Biochemist: The target is an outer membrane protein beta-barrel domain-containing protein from Altererythrobacter.

Target sequence: MKNIAMVAATAVAFIAVPAKADETRLEARGGVVWFDGGEEAVAGVAAGHDFHLDESFFIGIEGSADKVLADGADVLFGATARAGFIVAEDLKLFVAAGYSFNNSDAVHAGGGLQYNVSDQVYLKTEYRIYFDGFANINSAVAGVGFRF

Starting binder sequence: SPDAPFEAMLELHLAAFRQFPAERQEEVVAYMERLFDAVVELLREFAERMTGNPERQARMLADIDQMEELFGRVLERFEEAIEEKKAEEAAAQ

Here is the predicted structure of the unmutated complex.
């Protein structure tokens, strides 16, 4: 119980830090997932929020729904934290970690980049590993999104 | 190979990371490590509450360990870049 309160307080402290250009985003994405012996297409949507802690660093959260485009595949929901840095006025690089769920639970981790085409539109690429015991699943997606 | 996209993404991050002064590099890595540790703690607390499904619980805890190992390897690469930057900055003085 005390550990949960301490972790929650740490997360609140990160979120409560004044942000210099917070960003809400809505994203659509697609790409490929692969594993030993196969690959499949994937498509998904996401919504998230970045808290810019200073001119160089940000943290963020994301909720997502991704579907492998194969018969019988369920939608995979995700909750993801990301952290990264701003390398140019319009370019963010990030790492991510989180949890995916709905019938096939998985811890996941990854990294990517976000290129802000304009004040309203961005492009993203992301590589992600879903840890599934000994049979990890990899993904590579490209996305387009709106930023507010 | 299956690891090629991971290595390509990591090298892209490192190339960009090397543009920062060493002092900034240390700050960024410290924030990333603190956030990652918080995420891991939350995931462990969630996994430990899966007492009704011990097999799923054990699998999730093992997967968290695997994720920590991966992050450790990524941190090593970032820390090597910091030491290289420090040496460059010292030589330029």

Structural biologist: All structures and binding changes here are computed predictions, unconfirmed by measurement.

Biochemist: Does mutating phenylalanine 17 to leucine and aspartate 63 to threonine make the starting binder, our reference, stickier?

Structural biologist: Phe17, in helix 1, packs against target Phe85. Asp63, in helix 3, touches target Phe131 and hydrogen-bonds to Gly133's backbone. The prediction is much less sticky, with no reliable placement. Losing the ring or putting a beta-branched residue in a helix could be responsible.

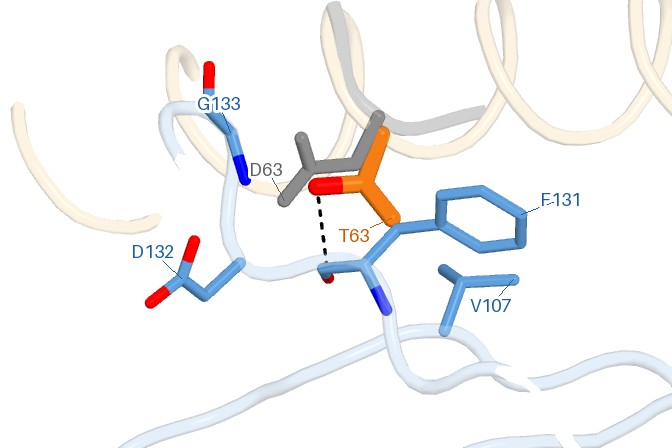
Aspartate 63 to threonine near target Phe131 and Gly133, with the old side chain gray, the new orange and target residues blue. Each close-up shows one of several predicted models, with close polar atoms joined by dashes; the discussion ignores those that don't recur across predictions.

Biochemist: Does arginine 24 to lysine reduce the binder's hold?

Structural biologist: Arg24, in helix 2, forms a salt bridge with target Asp54. The predicted hold is about the same, so the reference stays. Lysine rests against target Ser56 instead, and binder Leu35 loses target Ile59. The salt bridge seems dispensable.

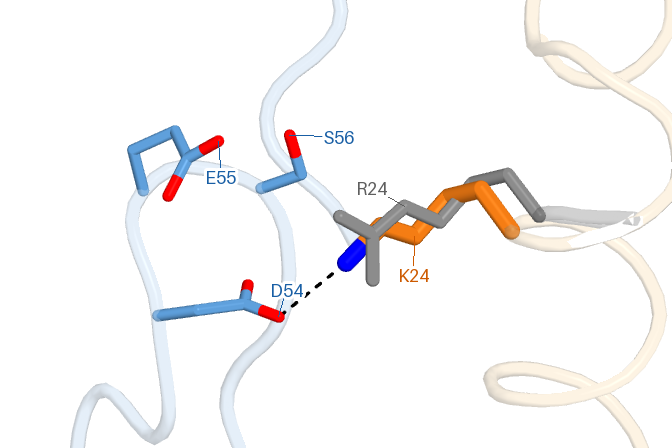
Arginine 24 to lysine, with target Asp54, Glu55 and Ser56.

Biochemist: What's phenylalanine 6 to leucine likely to do?

Structural biologist: Phe6, in helix 1, lies against target Tyr127. The mutation likely diminishes binding. Leucine still reaches Tyr127, but probably fits its ring less well than another ring does.

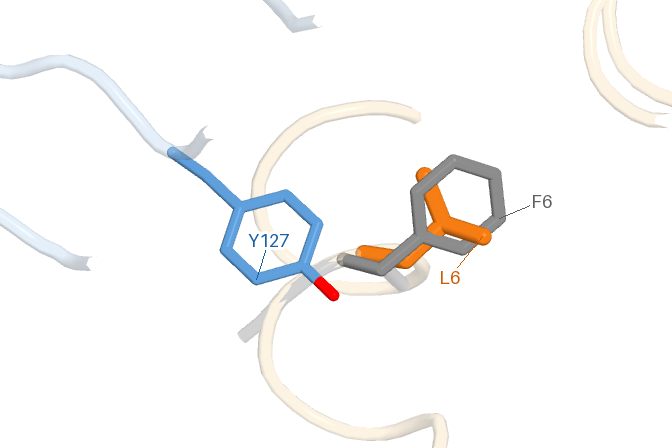
Phenylalanine 6 to leucine beside target Tyr127.

Biochemist: Does methionine 67 to serine improve or worsen binding?

Structural biologist: Met67, in helix 3, covers target Val107, Ala109 and Phe131. Predicted binding worsens greatly, and no dependable complex emerges. Serine is presumably too short and polar for this greasy patch.

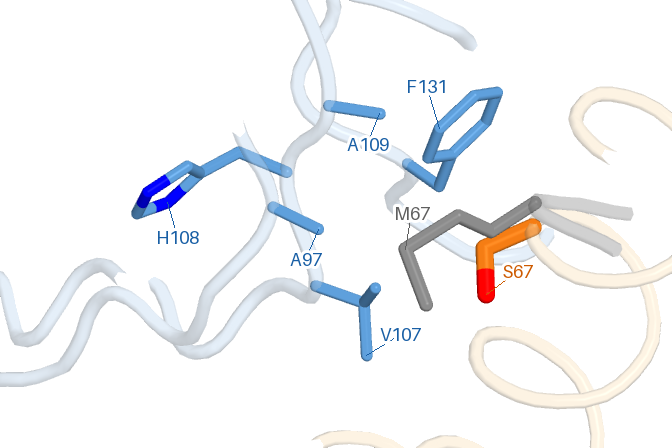
Methionine 67 to serine, with target Val107, Ala109 and Phe131.

Biochemist: Phenylalanine 6 to aspartate plus aspartate 63 to proline would impair recognition. True?

Structural biologist: These positions contact target Tyr127 and the Phe131–Gly133 stretch, respectively. True, predicted recognition falls sharply, leaving the pose uncertain. Aspartate replaces a ring with a charge, and proline may distort helix 3; either could suffice.

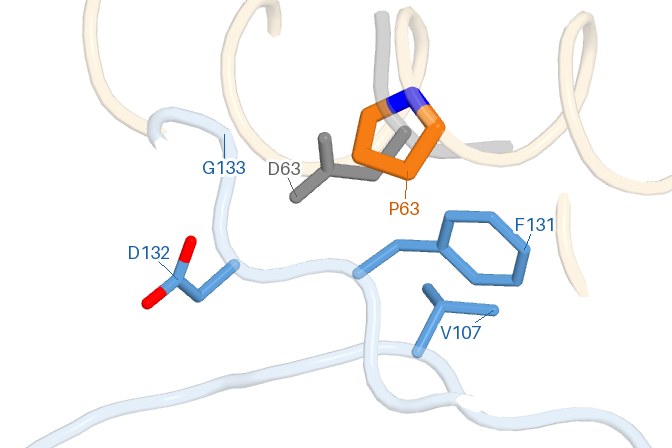
Aspartate 63 to proline near target Phe131, Asp132 and Gly133.

Biochemist: Is a mutant with methionine 50 to phenylalanine and methionine 67 to asparagine stickier?

Structural biologist: Met50, in a loop, only grazes target Tyr99, while Met67 covers the patch around target Val107. It is predicted to be far less sticky, without a trustworthy pose. That echoes serine at 67, though Phe50 may contribute.

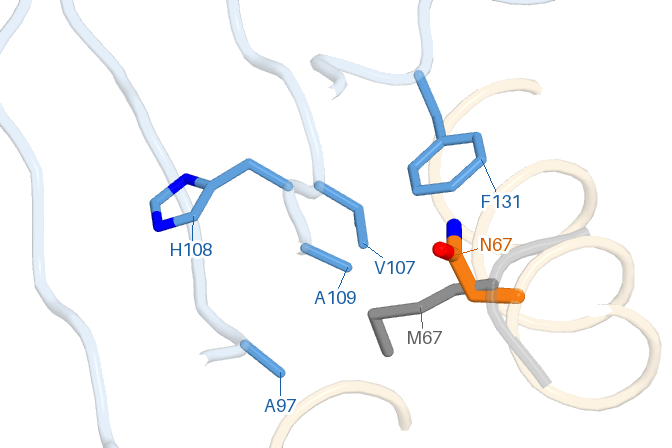
Methionine 67 to asparagine, overlaid on the reference pose, with target Val107, Ala109 and Phe131.

Biochemist: Do leucine 42 to phenylalanine and aspartate 63 to tyrosine loosen the hold?

Structural biologist: Leu42, in helix 2, meets target Val7, and Asp63 sits against target Phe131 and Gly133. Yes, the modelled hold is greatly reduced, with no convincing arrangement. Either added ring might crowd its site.

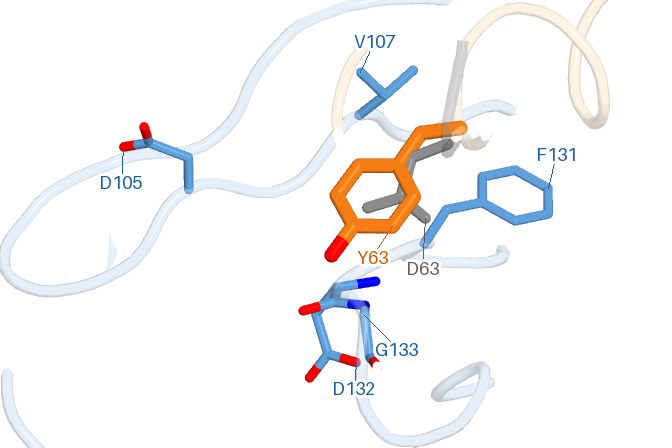
Aspartate 63 to tyrosine, with target Val107, Phe131 and Gly133.

Biochemist: What should we expect from alanine 16 to arginine with methionine 60 to histidine?

Structural biologist: Ala16, in helix 1, nestles against target Val87 and Leu93. Met60, in helix 3, touches target Tyr99 and Val107. Expect much weaker binding, with the pose unresolved. Both mutations put polar groups on hydrophobic surfaces, so either may be costly.

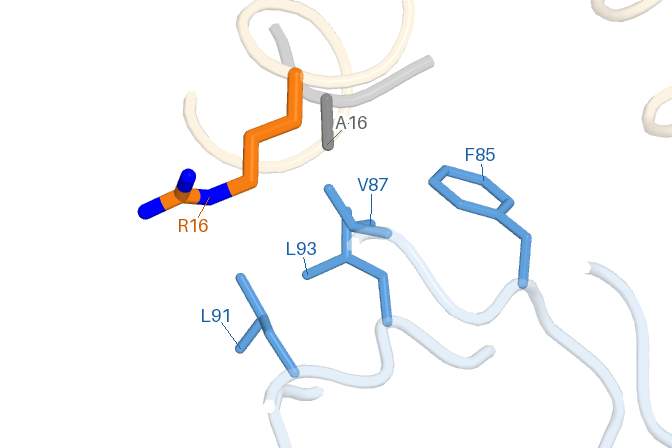
Alanine 16 to arginine near target Val87 and Leu93.

Biochemist: Can you tell me whether leucine 12 to methionine helps or hurts?

Structural biologist: Leu12, in helix 1, just brushes target Leu93 and Leu113. The mutation hurts predicted binding. Methionine does settle against Leu113, so the contacts don't explain the loss.

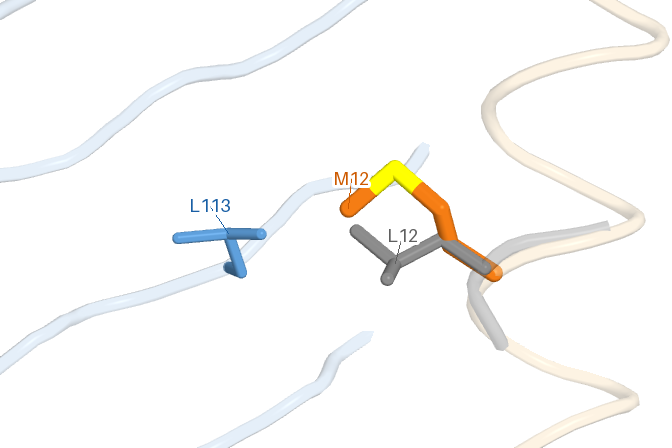
Leucine 12 to methionine beside target Leu113.

Biochemist: Phenylalanine 6 to tyrosine would impair recognition. True?

Structural biologist: This is again the ring against target Tyr127. Not true; predicted recognition stays about steady, and we keep the reference. Tyrosine retains the contact, and binder Phe36 picks up target Ala97. Given leucine and aspartate here, an aromatic ring seems to be what matters.

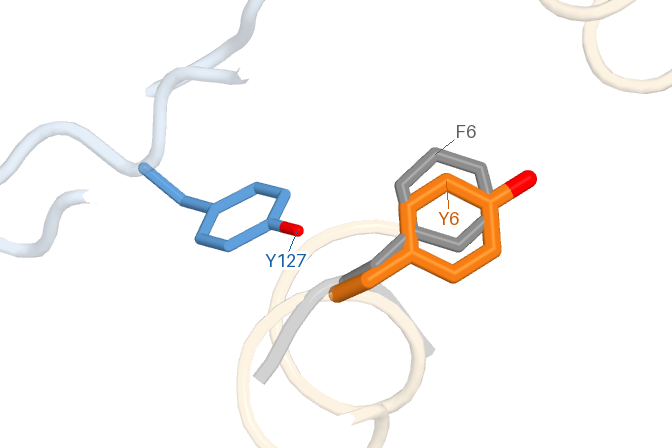
Phenylalanine 6 to tyrosine beside target Tyr127.

Biochemist: Do histidine 13 to threonine and glutamine 66 to histidine make the binder stickier?

Structural biologist: His13, in helix 1, touches target Leu93 and Gly112 and hydrogen-bonds to the backbones of Phe94 and Gly112. Gln66, in helix 3, touches target Phe131 and hydrogen-bonds to Asn136. No, it is computed to be much less sticky and cannot be placed reliably. Threonine may be too short to reach those backbones, but its effect isn't isolated.

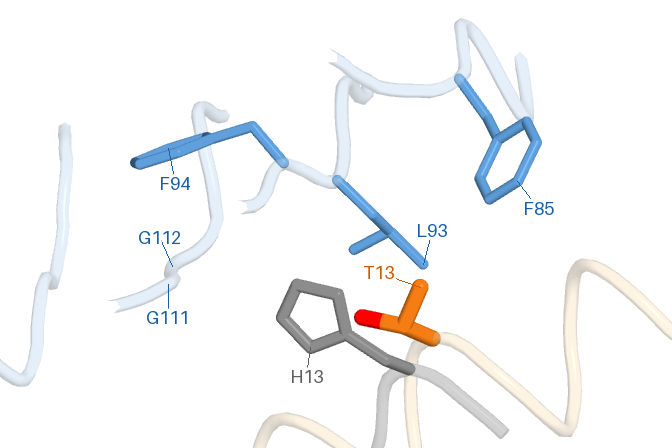
Histidine 13 to threonine, with target Leu93, Phe94 and Gly112.

Biochemist: Does valine 28 to phenylalanine weaken the hold?

Structural biologist: Val28, in helix 2, contacts target Phe85. No, the predicted hold becomes much firmer, and this mutant is the new reference. The ring spans target Phe57, Ala83, Gly84 and Phe85. Binder Met9, Ala16 and Leu35 also gain target Leu113, Phe85 and Arg82, respectively. The small alanine and glycine probably leave room between the target's rings that valine cannot fill.

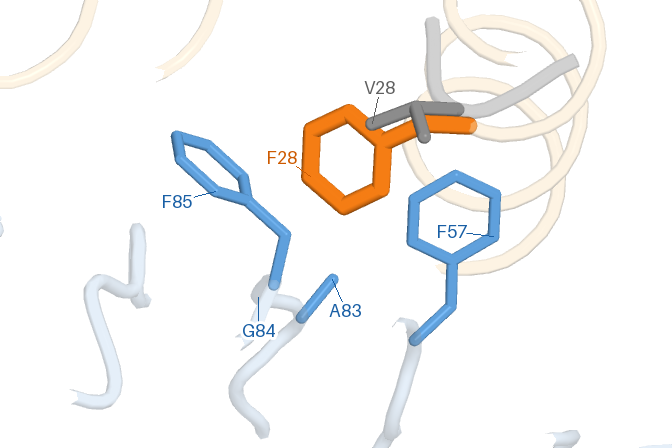
Valine 28 to phenylalanine, with target Phe57, Ala83, Gly84 and Phe85.

Biochemist: With Phe28 in place, what are aspartate 63 to alanine and leucine 70 to phenylalanine likely to do?

Structural biologist: Asp63 now touches target Val107 as well as Phe131 and Gly133. Leu70, also in helix 3, skims target Ala109, Ile129 and Phe131. They likely enhance binding, and both join the reference. Ala63 contacts target Phe131 and Asp132, while Phe70 lies across target Ala109, Gly110, Ile129 and Phe131. The hydrogen bonds from binder positions 63 and 66 disappear, so neither seems essential. Another ring over small residues may help, as may removing a charge, but the two can't be separated.

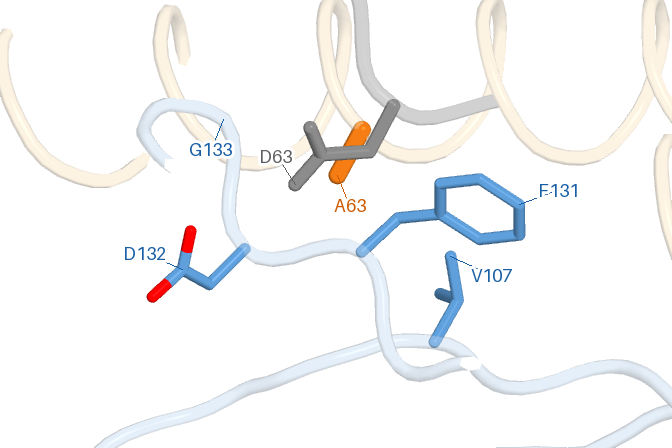
Aspartate 63 to alanine, with target Val107, Phe131, Asp132 and Gly133.

Biochemist: Does alanine 62 to arginine improve or worsen this reference?

Structural biologist: Ala62, in helix 3, has no consistent target contact. Predicted binding worsens greatly. Arginine hydrogen-bonds to target Gly133's backbone, and other contacts appear, but binder Ala16 loses target Leu93, and binder Gln19 and Phe20 lose target Val87. Perhaps the binder shifts, trading away more valuable packing around helix 1.

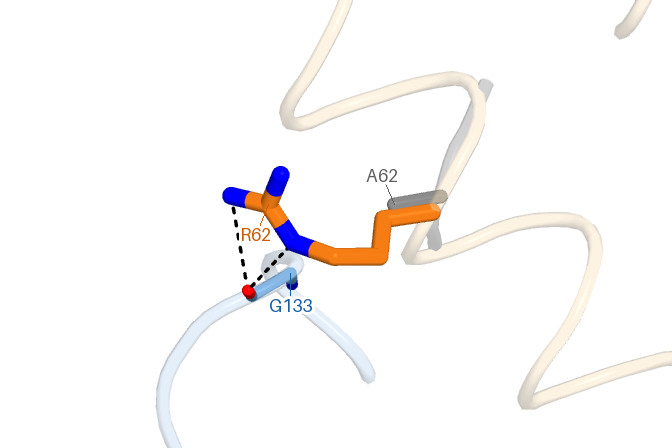
Alanine 62 to arginine near target Gly133.

Biochemist: Aspartate 3 to serine with proline 5 to glutamate would impair recognition. True?

Structural biologist: Both lie early in helix 1, where Asp3 has no lasting contact and Pro5 touches target Trp34 and Tyr127. True, predicted recognition is impaired. Ser3 remains unengaged and Glu5 keeps both neighbors. Binder Pro2 gains target Asn138, but binder Met9 and Phe20 lose target Thr125 and Val87. Glutamate may suit the rings poorly, though serine could share the blame.

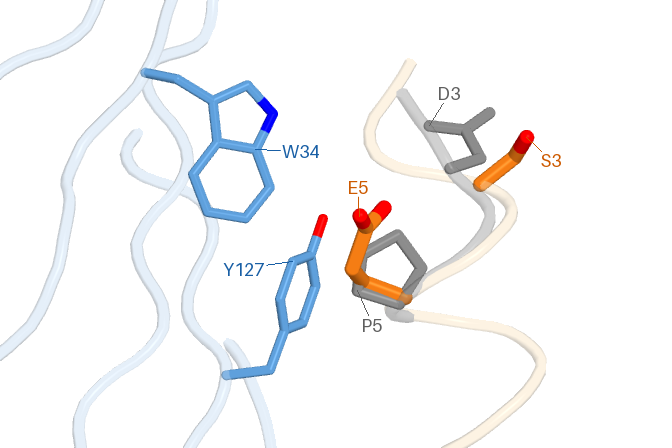
Proline 5 to glutamate and aspartate 3 to serine, with target Trp34 and Tyr127.

Biochemist: Do leucine 43 to asparagine and phenylalanine 46 to isoleucine make it stickier?

Structural biologist: Both sit in helix 2 against target Tyr99, and Leu43 also touches target Val107. No, the prediction is far less sticky. Asn43 keeps Val107 and hydrogen-bonds to target Thr10, and both new residues meet target Met6, but neither retains Tyr99. Uncovering that ring may be the cost, alongside contacts lost from helix 1.

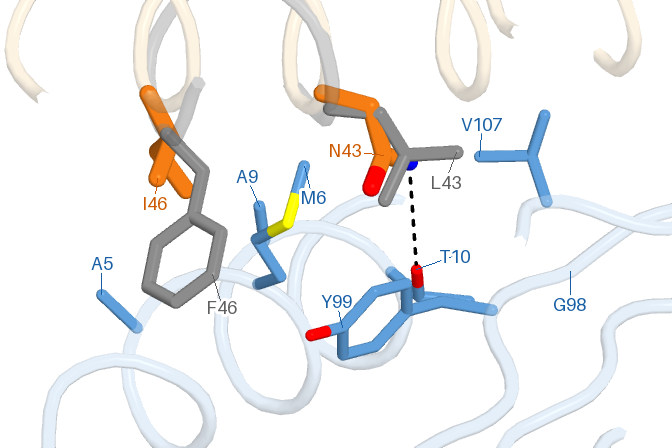
Leucine 43 to asparagine and phenylalanine 46 to isoleucine, with target Met6, Thr10, Tyr99 and Val107.

Biochemist: Which design comes out best overall?

Structural biologist: The one carrying valine 28 to phenylalanine, aspartate 63 to alanine and leucine 70 to phenylalanine. It has a confidently modelled interface and much better predicted binding than the start.

Final sequence: SPDAPFEAMLELHLAAFRQFPAERQEEFVAYMERLFDAVVELLREFAERMTGNPERQARMLAAIDQMEEFFGRVLERFEEAIEEKKAEEAAAQ

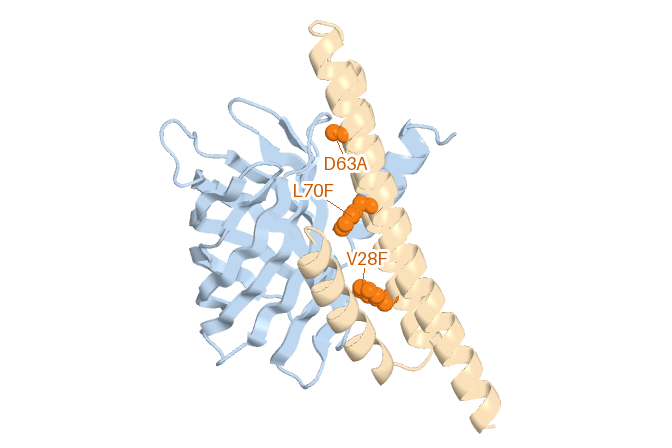
The final complex, target pale blue and binder pale orange, with side chains that differ from the start as orange spheres.

Biochemist: So what does this target want from a binder?

Structural biologist: The predictions favor hydrophobic coverage of its strands, especially rings over small residues. Binder Phe28, by target Ala83 and Gly84, is the clearest case, and Phe70, over target Ala109 and Gly110, may work similarly alongside a small Ala63. They also favor an aromatic at binder position 6 against target Tyr127, and a long nonpolar side chain at 67 against target Val107 and Phe131.

Paired mutations suggest, less firmly, keeping binder Pro5, His13, Ala16 and Phe17, and the cover that Leu43, Phe46 and Met60 give target Tyr99. Position 24 accepts arginine or lysine. The predictions argue against polar residues on the greasy patches, methionine at 12, arginine at 62, and new hydrogen bonds that come at the expense of packing.